# Fitting a minibinder to ATP synthase subunit delta

The binder covers a mostly helical surface of ATP synthase subunit delta from the FCB group of bacteria, where leucines and aromatic rings lie among charged arginines and glutamates.

The target sequence, which may be one domain of the protein: MNAPEVVRRYAATLLEAAAELKSEAQVQADVERLQATLEVSAELSSCLRNRLMDSQVHRSLLESLFAGKVQPLTLNFLLLLAERRRAGLLPEILAAFTDLFDARQGILQAEVRSAVELSEEQREQLRQRLEVYTGKQVRLSARVDSSLKGGAIAQVGDTVFDGSLVRHLQRLQEQLAGALATHR

The starting minibinder, 71 residues long: MTKEEFLKLFEESLEEVKEFAERSDGSEEDELKGEAYSIVISLGKEYVNSDDEEELERAINLIRNYRKEFQ

Folding the sequences together gives this model.
């Protein structure tokens, strides 16, 4: 079985359907909700990966958890995955969908590695500063990298910012705000 | 207003999937291609009873556009 090709095919098919049905943004919001649920529930993730389970069990579980909570297109897609014995690929399919969605929308993906976990407020401030700097929408993901001795590293596309990232972006943002105020 | 058109498209698309499977040599690539088309048909089919004519038309276009790329 060629799992990377299957993952890509399902993700692309869902995105094309969402685009035609003019529900791309709503489906991406559902994808984010599903990813968050899978991240906090190892039991759900393990259940979906259990290949000995009857496909009807996967279908019933997904319907029970998500009916009325996601778009009809999203729900129907989940049920089709179960029927085709592909429920175990859901995390990978969701990630691939986000990659394709971001590419279509011109959203830059940024990864931040830090010695300690960033707060939600710190993540949002960094995301906003990166958006000002790049002039584009940014999707920020963060992970802890204990090998860092302090500070943070951000990668936006091919560009890497070192451990002075927050301070550098703060100074740039302040300079731009001052420049805009004098252009009036 | 386009429900009859949808049912005709749905039946034609199912026949095309069947014909593709008969022509296929059973390769993994062909199986995935046929599966993707079947997924598109199934996703579109869920809108057959939509009271929103624009929604139904978009579902028809989804199948029609994928059909072109499939064949």
């Amino acid at each position: 079985m060629n799992a990377p090709e299957v993952v890509r095919r399902y993700a692309a098919t869902l995105l094309e359907a969402a685009a035609e049905l003019k529900s791309e943004a709503q489906v991406q919001a559902d994808v984010e909700r599903l990813q968050a649920t899978l991240e906090v529930s190892a039991e759900l993730s393990s259940c979906l990966r259990n290949r000995l389970m009857d496909s009807q069990v996967h279908r019933s579980l997904l319907e029970s958890l998500f009916a009325g909570k996601v778009q009809p297109l999203t729900l129907n897609f989940l049920l089709l995955l179960a029927e085709r014995r592909r429920a175990g690929l859901l995390p990978e399919i969701l990630a691939a969908f986000t990659d394709l969605f971001d590419a279509r929308q011109g959203i830059l993906q940024a990864e931040v590695r830090s010695a300690v976990e960033l707060s939600e407020e710190q993540r949002e401030q960094l995301r906003q500063r990166l958006e000002v700097y790049t002039g584009k929408q940014v999707r920020l993901s963060a992970r802890v990298d204990s090998s860092l001795k302090g500070g943070a590293i951000a990668q936006v596309g091919d560009t890497v910012f070192d451990g002075s990232l927050v301070r550098h972006l703060q100074r740039l943002q302040e300079q731009l705000a001052g420049a805009l105020a004098t252009h009036r | 207003m386009t429900k009859e058109e949808f049912l005709k498209l749905f039946e034609e698309s199912l026949e095309e999937v069947k014909e593709f499977a008969e022509r296929s040599d059973g390769s993994e690539e062909d199986e995935l291609k046929g599966e993707a088309y079947s997924i598109v048909i199934s996703l579109g089919k869920e809108y057959v009873n939509s009271d929103d004519e624009e929604e139904l038309e978009r579902a028809i276009n989804l199948i029609r556009n994928y059909r072109k790329e499939f064949q």

Every structure and binding outcome here comes from computation, not from experiment.

At the start, the binder's helix 2 runs from the target's N-terminus past Y10 to a hydrophobic patch around L73, F77 and L80. Helix 3 lies beside target A17, E20 and L21. All changes are made in the binder, and each variant is compared with the parent sequence, meaning the best design so far.

## 1. S38->T, V40->A and E55->L

What happens when S38->T and V40->A in helix 2 join E55->L in helix 3? Predicted affinity falls sharply.

In the parent sequence, these residues only graze target R84, T13 and L21, respectively, and the variant cannot be placed reliably on the target. Such light contacts do not explain so large a loss, and no single change can be blamed.

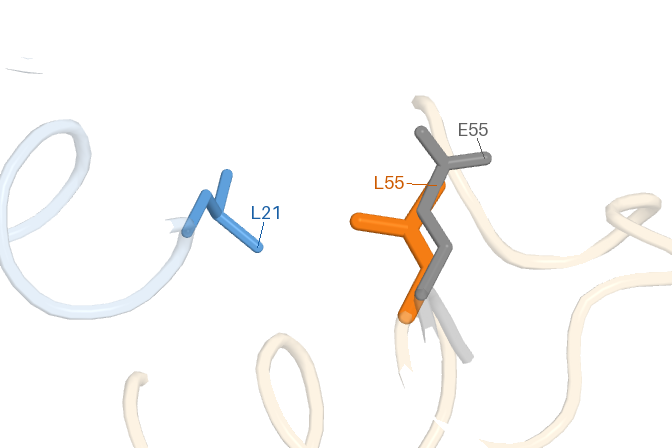
Binder E55->L beside target L21, with the old side chain gray, the new one orange and the target residue blue. Each close-up shows one of several predicted models, with close polar atoms joined by dashes; only those that persist from model to model count as bonds in the text.

## 2. E28->D and Y47->L

How does helix 2 respond to two smaller side chains, E28->D and Y47->L? The pair is predicted to weaken binding greatly.

Binder E28 rests against target M1 and N2 and hydrogen-bonds to the N2 backbone, while binder Y47 meets target L21. Aspartate keeps the charge with less reach, and leucine gives up the aromatic ring. Either could matter, but the variant has no dependable bound structure to inspect.

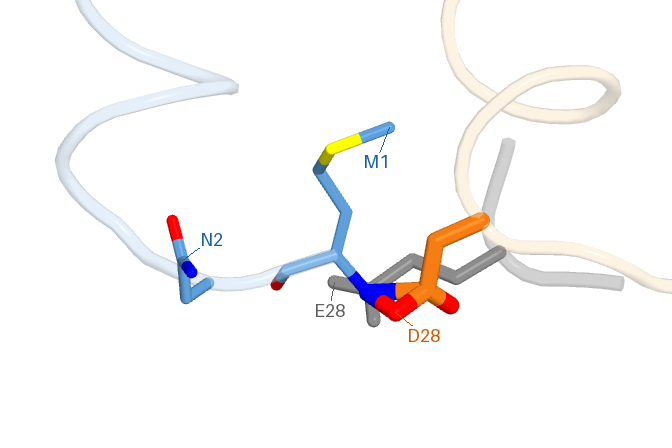
Binder E28->D with target M1 and N2.

## 3. E46->M

What does E46->M, a swap of acid for flexible hydrophobe, do in helix 2? Computed binding goes down.

Binder E46 lies against target N76, whereas the methionine variant's placement is uncertain. An asparagine amide offers hydrogen bonds that methionine is poorly equipped to make, so this position may prefer a polar tip.

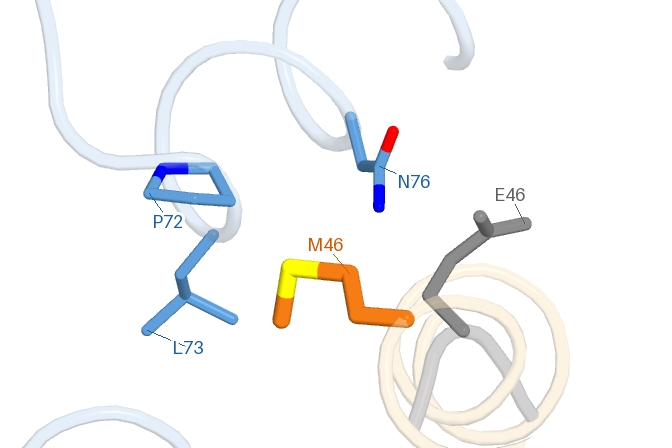
Binder E46->M with target P72, L73 and N76.

## 4. L32->Y, E35->Q and E46->R

What if helix 2 takes L32->Y, E35->Q and E46->R together? Predicted affinity is far lower, and no convincing complex emerges.

In the parent sequence, E35 hydrogen-bonds to target Y10 and forms salt bridges with target R84 and R86. Neutral glutamine cannot keep those bridges. The variant also adds bulk where binder L32 meets target E5 and V6, and reverses a charge beside target N76, so the lost acid is only one plausible cause.

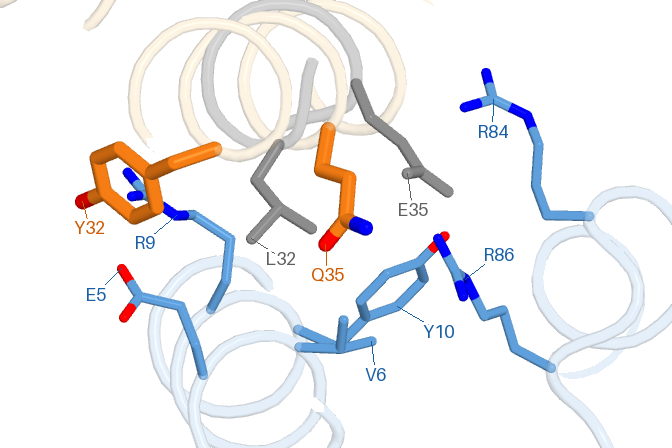
Binder E35->Q and L32->Y, overlaid on the parent's pose, with target E5, V6, R9, Y10, R84 and R86.

## 5. Y47->L

How does Y47->L fare alone? It is predicted to weaken binding severely.

The binder's tyrosine leans on target L21, and with leucine the binding arrangement becomes unclear. Both side chains are hydrophobic, which suggests that the ring's size or shape matters in this parent sequence.

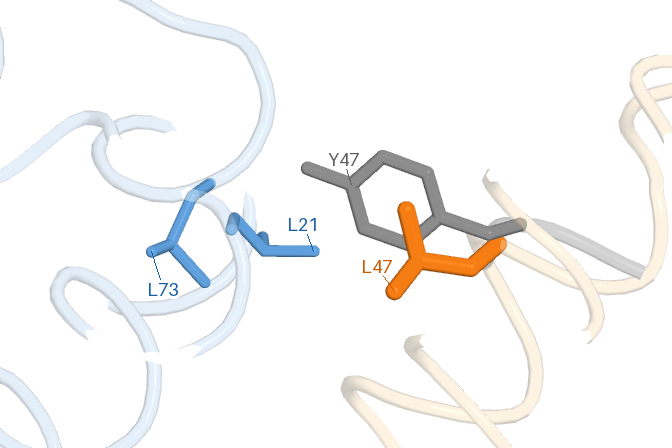
Binder Y47->L with target L21 and L73.

## 6. E29->H, A36->G and L62->N

What comes of E29->H and A36->G in helix 2 with L62->N in helix 3? Computed binding drops steeply, leaving no well-defined complex.

Binder E29 has no lasting target partner, but A36 touches target R9, and L62 covers target A17 and E20. Glycine tends to destabilize helices, and asparagine replaces a nonpolar contact surface with a polar one. Both may contribute.

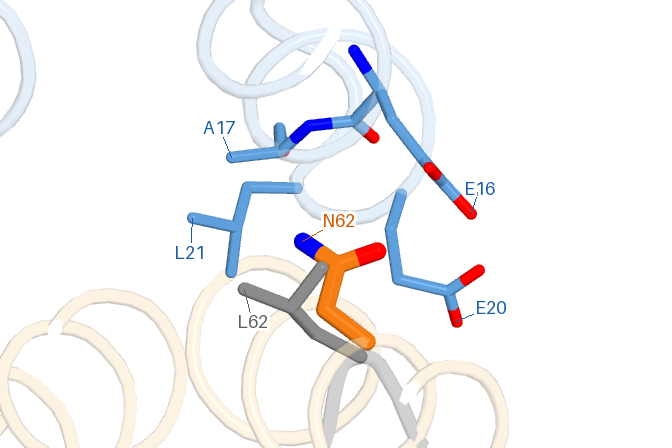
Binder L62->N, overlaid on the parent's pose, with target E16, A17, E20 and L21.

## 7. E55->Q and Y66->Q

Do two glutamines, E55->Q and Y66->Q, suit helix 3? Predicted affinity decreases.

Binder E55 and Y66 only brush target L21 and T13, respectively, and the variant's position on the target is unresolved. Losing the ring might disturb the binder's own packing, but the contacts offer no clear explanation.

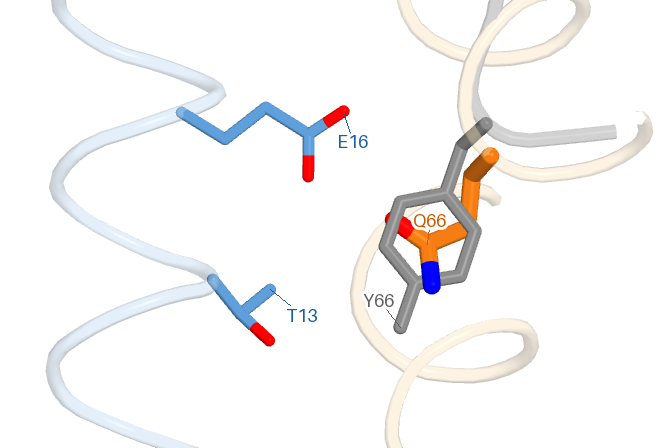
Binder Y66->Q with target T13 and E16.

## 8. E46->Q

What does an amide in place of an acid, E46->Q, do in helix 2? It is predicted to strengthen binding, and this variant becomes the parent sequence.

Binder Q46 stays against target N76 and adds a hydrogen bond to it. Elsewhere, binder L32 gains contact with target R9. Glutamine is about the size of glutamate but can donate hydrogen bonds as well as accept them. Since methionine also removes the charge yet lowers predicted affinity, the amide is the likelier source of the gain.

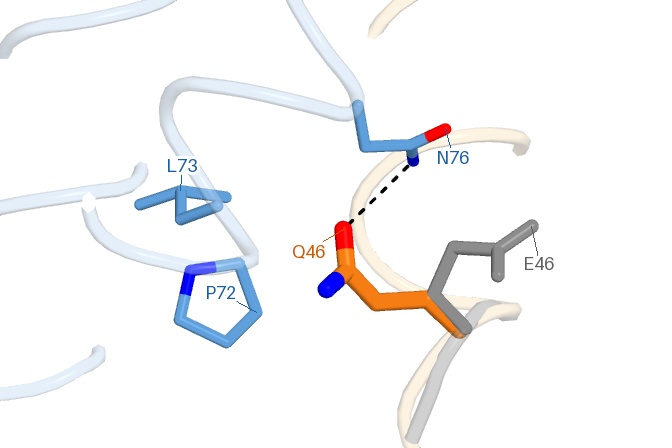
Binder E46->Q with target P72, L73 and N76.

## 9. L32->Y and L43->Y

How do two aromatic replacements in helix 2, L32->Y and L43->Y, work out? Predicted affinity is much lower.

Binder L32 nestles among target M1, E5, V6 and R9, and binder L43 among target L73, N76, F77 and L80. Tyrosine may be too bulky or too polar for one or both sites, though the variant gives no trustworthy structure to confirm this.

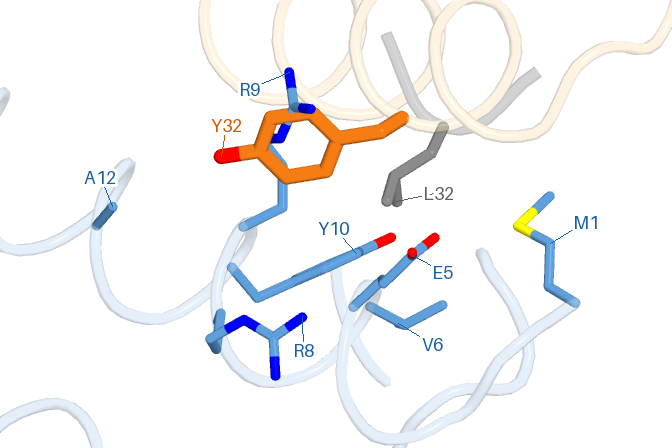
Binder L32->Y, overlaid on the parent's pose, with target residues including M1, E5, V6 and R9.

## 10. E28->R, L43->K and R58->L

What follows when E28->R, L43->K and R58->L redistribute charge over helices 2 and 3? Computed binding goes down sharply, and the binder finds no settled position.

Lysine at binder position 43 would bring a charge into the largely hydrophobic patch around target F77. Arginine at 28 replaces the acid that hydrogen-bonds to the backbone of target N2, and leucine at 58 shortens a side chain lying along target E20, L21 and K22. Burying a charge is usually costly, but its share here is unknown.

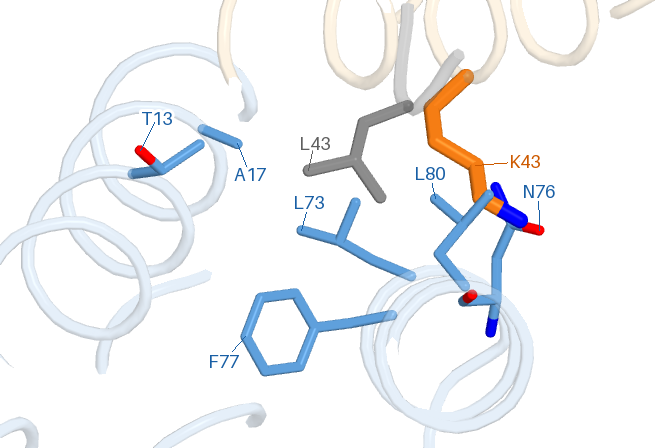
Binder L43->K, overlaid on the parent's pose, with target T13, A17, L73, N76, F77 and L80.

## 11. A36->E and N65->K

What do two new charges, A36->E in helix 2 and N65->K in helix 3, bring? Predicted affinity increases, and both changes are carried forward.

Where binder A36 simply touched target R9, E36 forms a salt bridge with it. Binder N65 made only glancing contact with target E20, whereas K65 pairs with target E16. Binder E29 now also bridges to target R9 and binder Y66 settles against target E16, although binder L32 loses target E5. Each new side chain meets an opposite charge, a likely reason for the gain, but neither is tested alone.

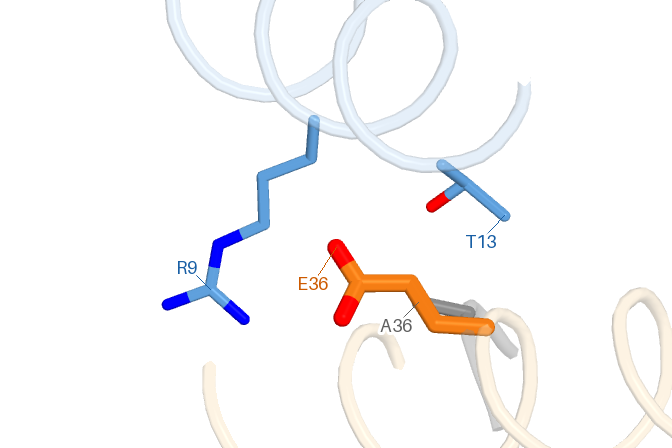
Binder A36->E with target R9 and T13.

## 12. S38->K

What about another lysine, S38->K, in helix 2? This one is predicted to weaken binding.

Binder S38 scarcely reaches target R84, while the longer lysine puts a positive charge close to that arginine. Repulsion is the probable cost.

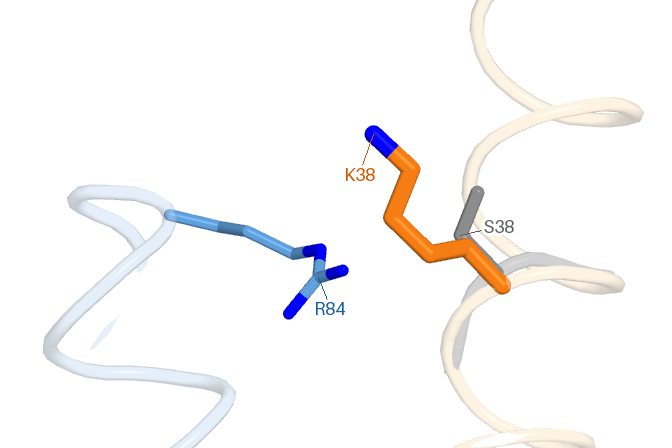
Binder S38->K with target R84.

## 13. E28->N and I39->Q

How does helix 2 take the amides of E28->N and I39->Q? Predicted affinity decreases greatly, with no reliable bound arrangement.

In the parent sequence, E28 contacts target M1, and I39 sits against target Y10 and T13. Glutamine probably replaces isoleucine's branched hydrocarbon poorly in the middle of the interface, though losing the acid at 28 may count too.

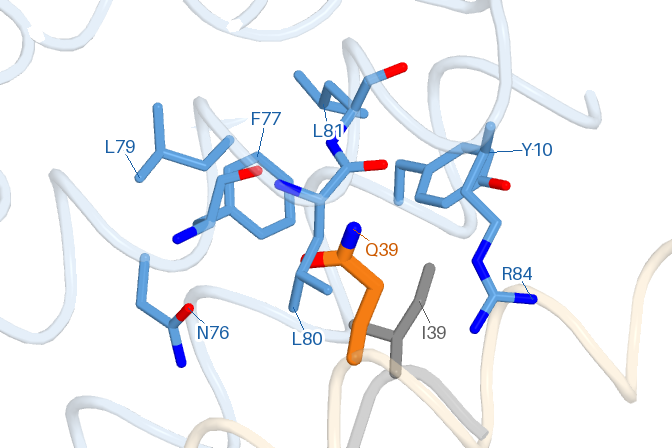
Binder I39->Q, overlaid on the parent's pose, with target residues including Y10, F77, L80 and R84.

## 14. K8->E and E36->M

What is the effect of K8->E in helix 1 with E36->M in helix 2? Computed binding falls a long way, and the variant's docking is uncertain.

Binder K8 makes no persistent target contact, whereas E36 has a salt bridge to target R9 that methionine cannot form. That loss is the more direct explanation, although reversing the charge at position 8 could affect the binder's fold.

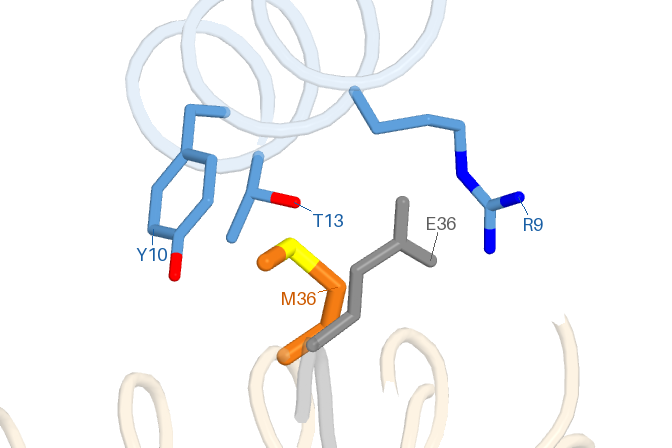
Binder E36->M with target R9, Y10 and T13.

## 15. E35->D and Y47->L

What happens when E35->D accompanies Y47->L in helix 2? Predicted affinity is higher, and both changes enter the parent sequence.

Binder D35 keeps the hydrogen bond to target Y10, while its salt bridge moves from target R86 to R84. Binder L47 meets target L21, as the tyrosine did. Nearby, binder E31 gains a bridge to target R84, L32 reaches target Y10, and S38 reaches target L80. Binder S42 loses contacts with target N76 and L80, and L43 leaves target L73.

These shifts suggest that helix 2 sits differently. Y47->L alone sharply lowered predicted affinity in the starting design, so its effect seems to depend on context, perhaps the shorter acid or the changes already adopted.

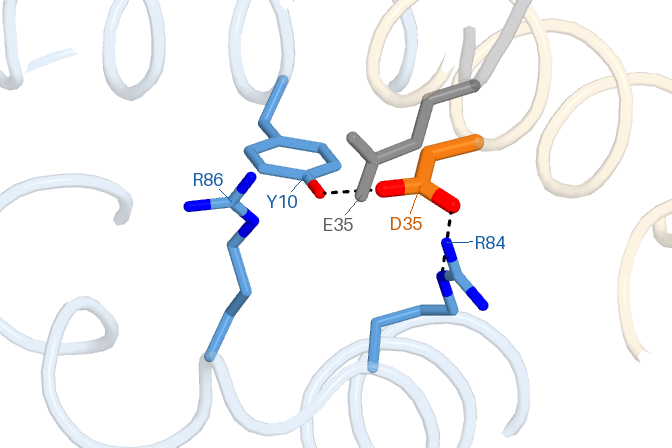
Binder E35->D with target Y10, R84 and R86.

## 16. E11->R, E19->D and L43->A

What results from E11->R and E19->D in helix 1 with L43->A in helix 2? Computed binding goes up, and all three changes are kept.

Binder positions 11 and 19 have no stable target contact before or after. Binder L43 by now lies against target L21, and alanine keeps that contact while adding target A17. A smaller side chain may let the helix approach more closely. However, binder E31, L32 and S38 lose contacts with target R84, V6 and L80, respectively, and indirect effects from helix 1 cannot be excluded.

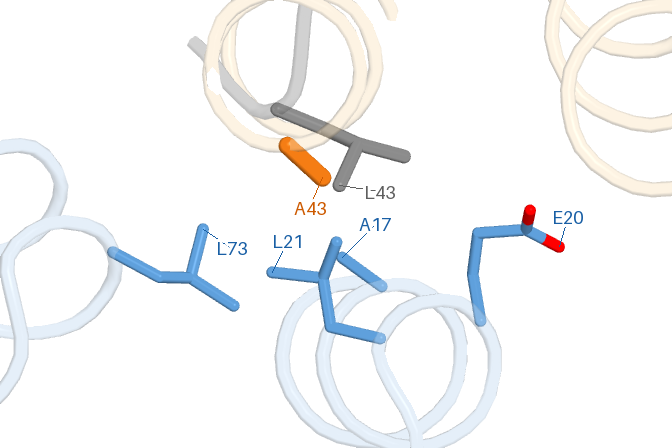
Binder L43->A with target A17, E20, L21 and L73.

## What this target wants from a binder

Variant 16 is the best overall, with far higher predicted affinity than the start and a confidently modelled interface. It carries E11->R, E19->D, E35->D, A36->E, L43->A, E46->Q, Y47->L and N65->K.

Its sequence: MTKEEFLKLFRESLEEVKDFAERSDGSEEDELKGDEYSIVISAGKQLVNSDDEEELERAINLIRKYRKEFQ

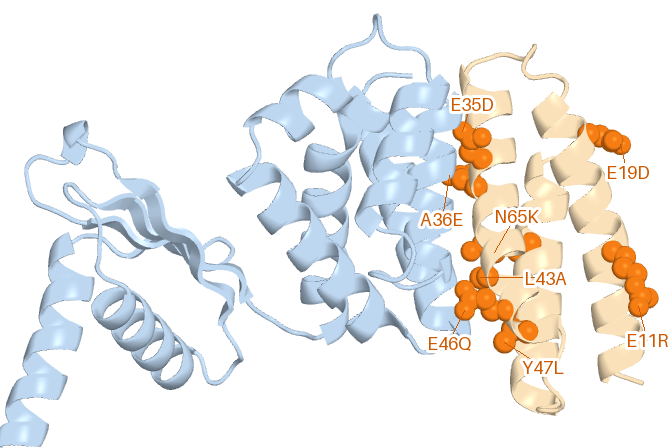
The whole final complex, with the target pale blue, the binder pale orange and side chains that differ from the start as orange spheres.

The predictions favor acids along the first part of helix 2. In the final model, binder E29 and E36 pair with target R9, and E28 with target R86. Binder D35 bridges to target R84 and R86 while hydrogen-bonding to target Y10. On helix 3 the charges are reversed, with binder K65 pairing with target E16.

Between these charges, the favored side chains are largely nonpolar. Binder L32 lies against target M1, R9 and Y10, I39 against target T13, F77 and L80, and L62 against target E16 and E20. Binder Y66 covers target T13 and hydrogen-bonds to target E16. Binder A43 and L47 meet target L21, though their smaller size is supported only alongside the other changes. Position 46 does best with glutamine, which ends up hydrogen-bonded to the backbone of target L73.

The predictions argue against lysine at binder position 38, beside target R84, and against methionine at 46. Less directly, since these changes came in groups, they discourage removing the acids at 28, 35 and 36, placing tyrosine at 32 or 43, and putting polar or charged side chains at 39, 43 or 62.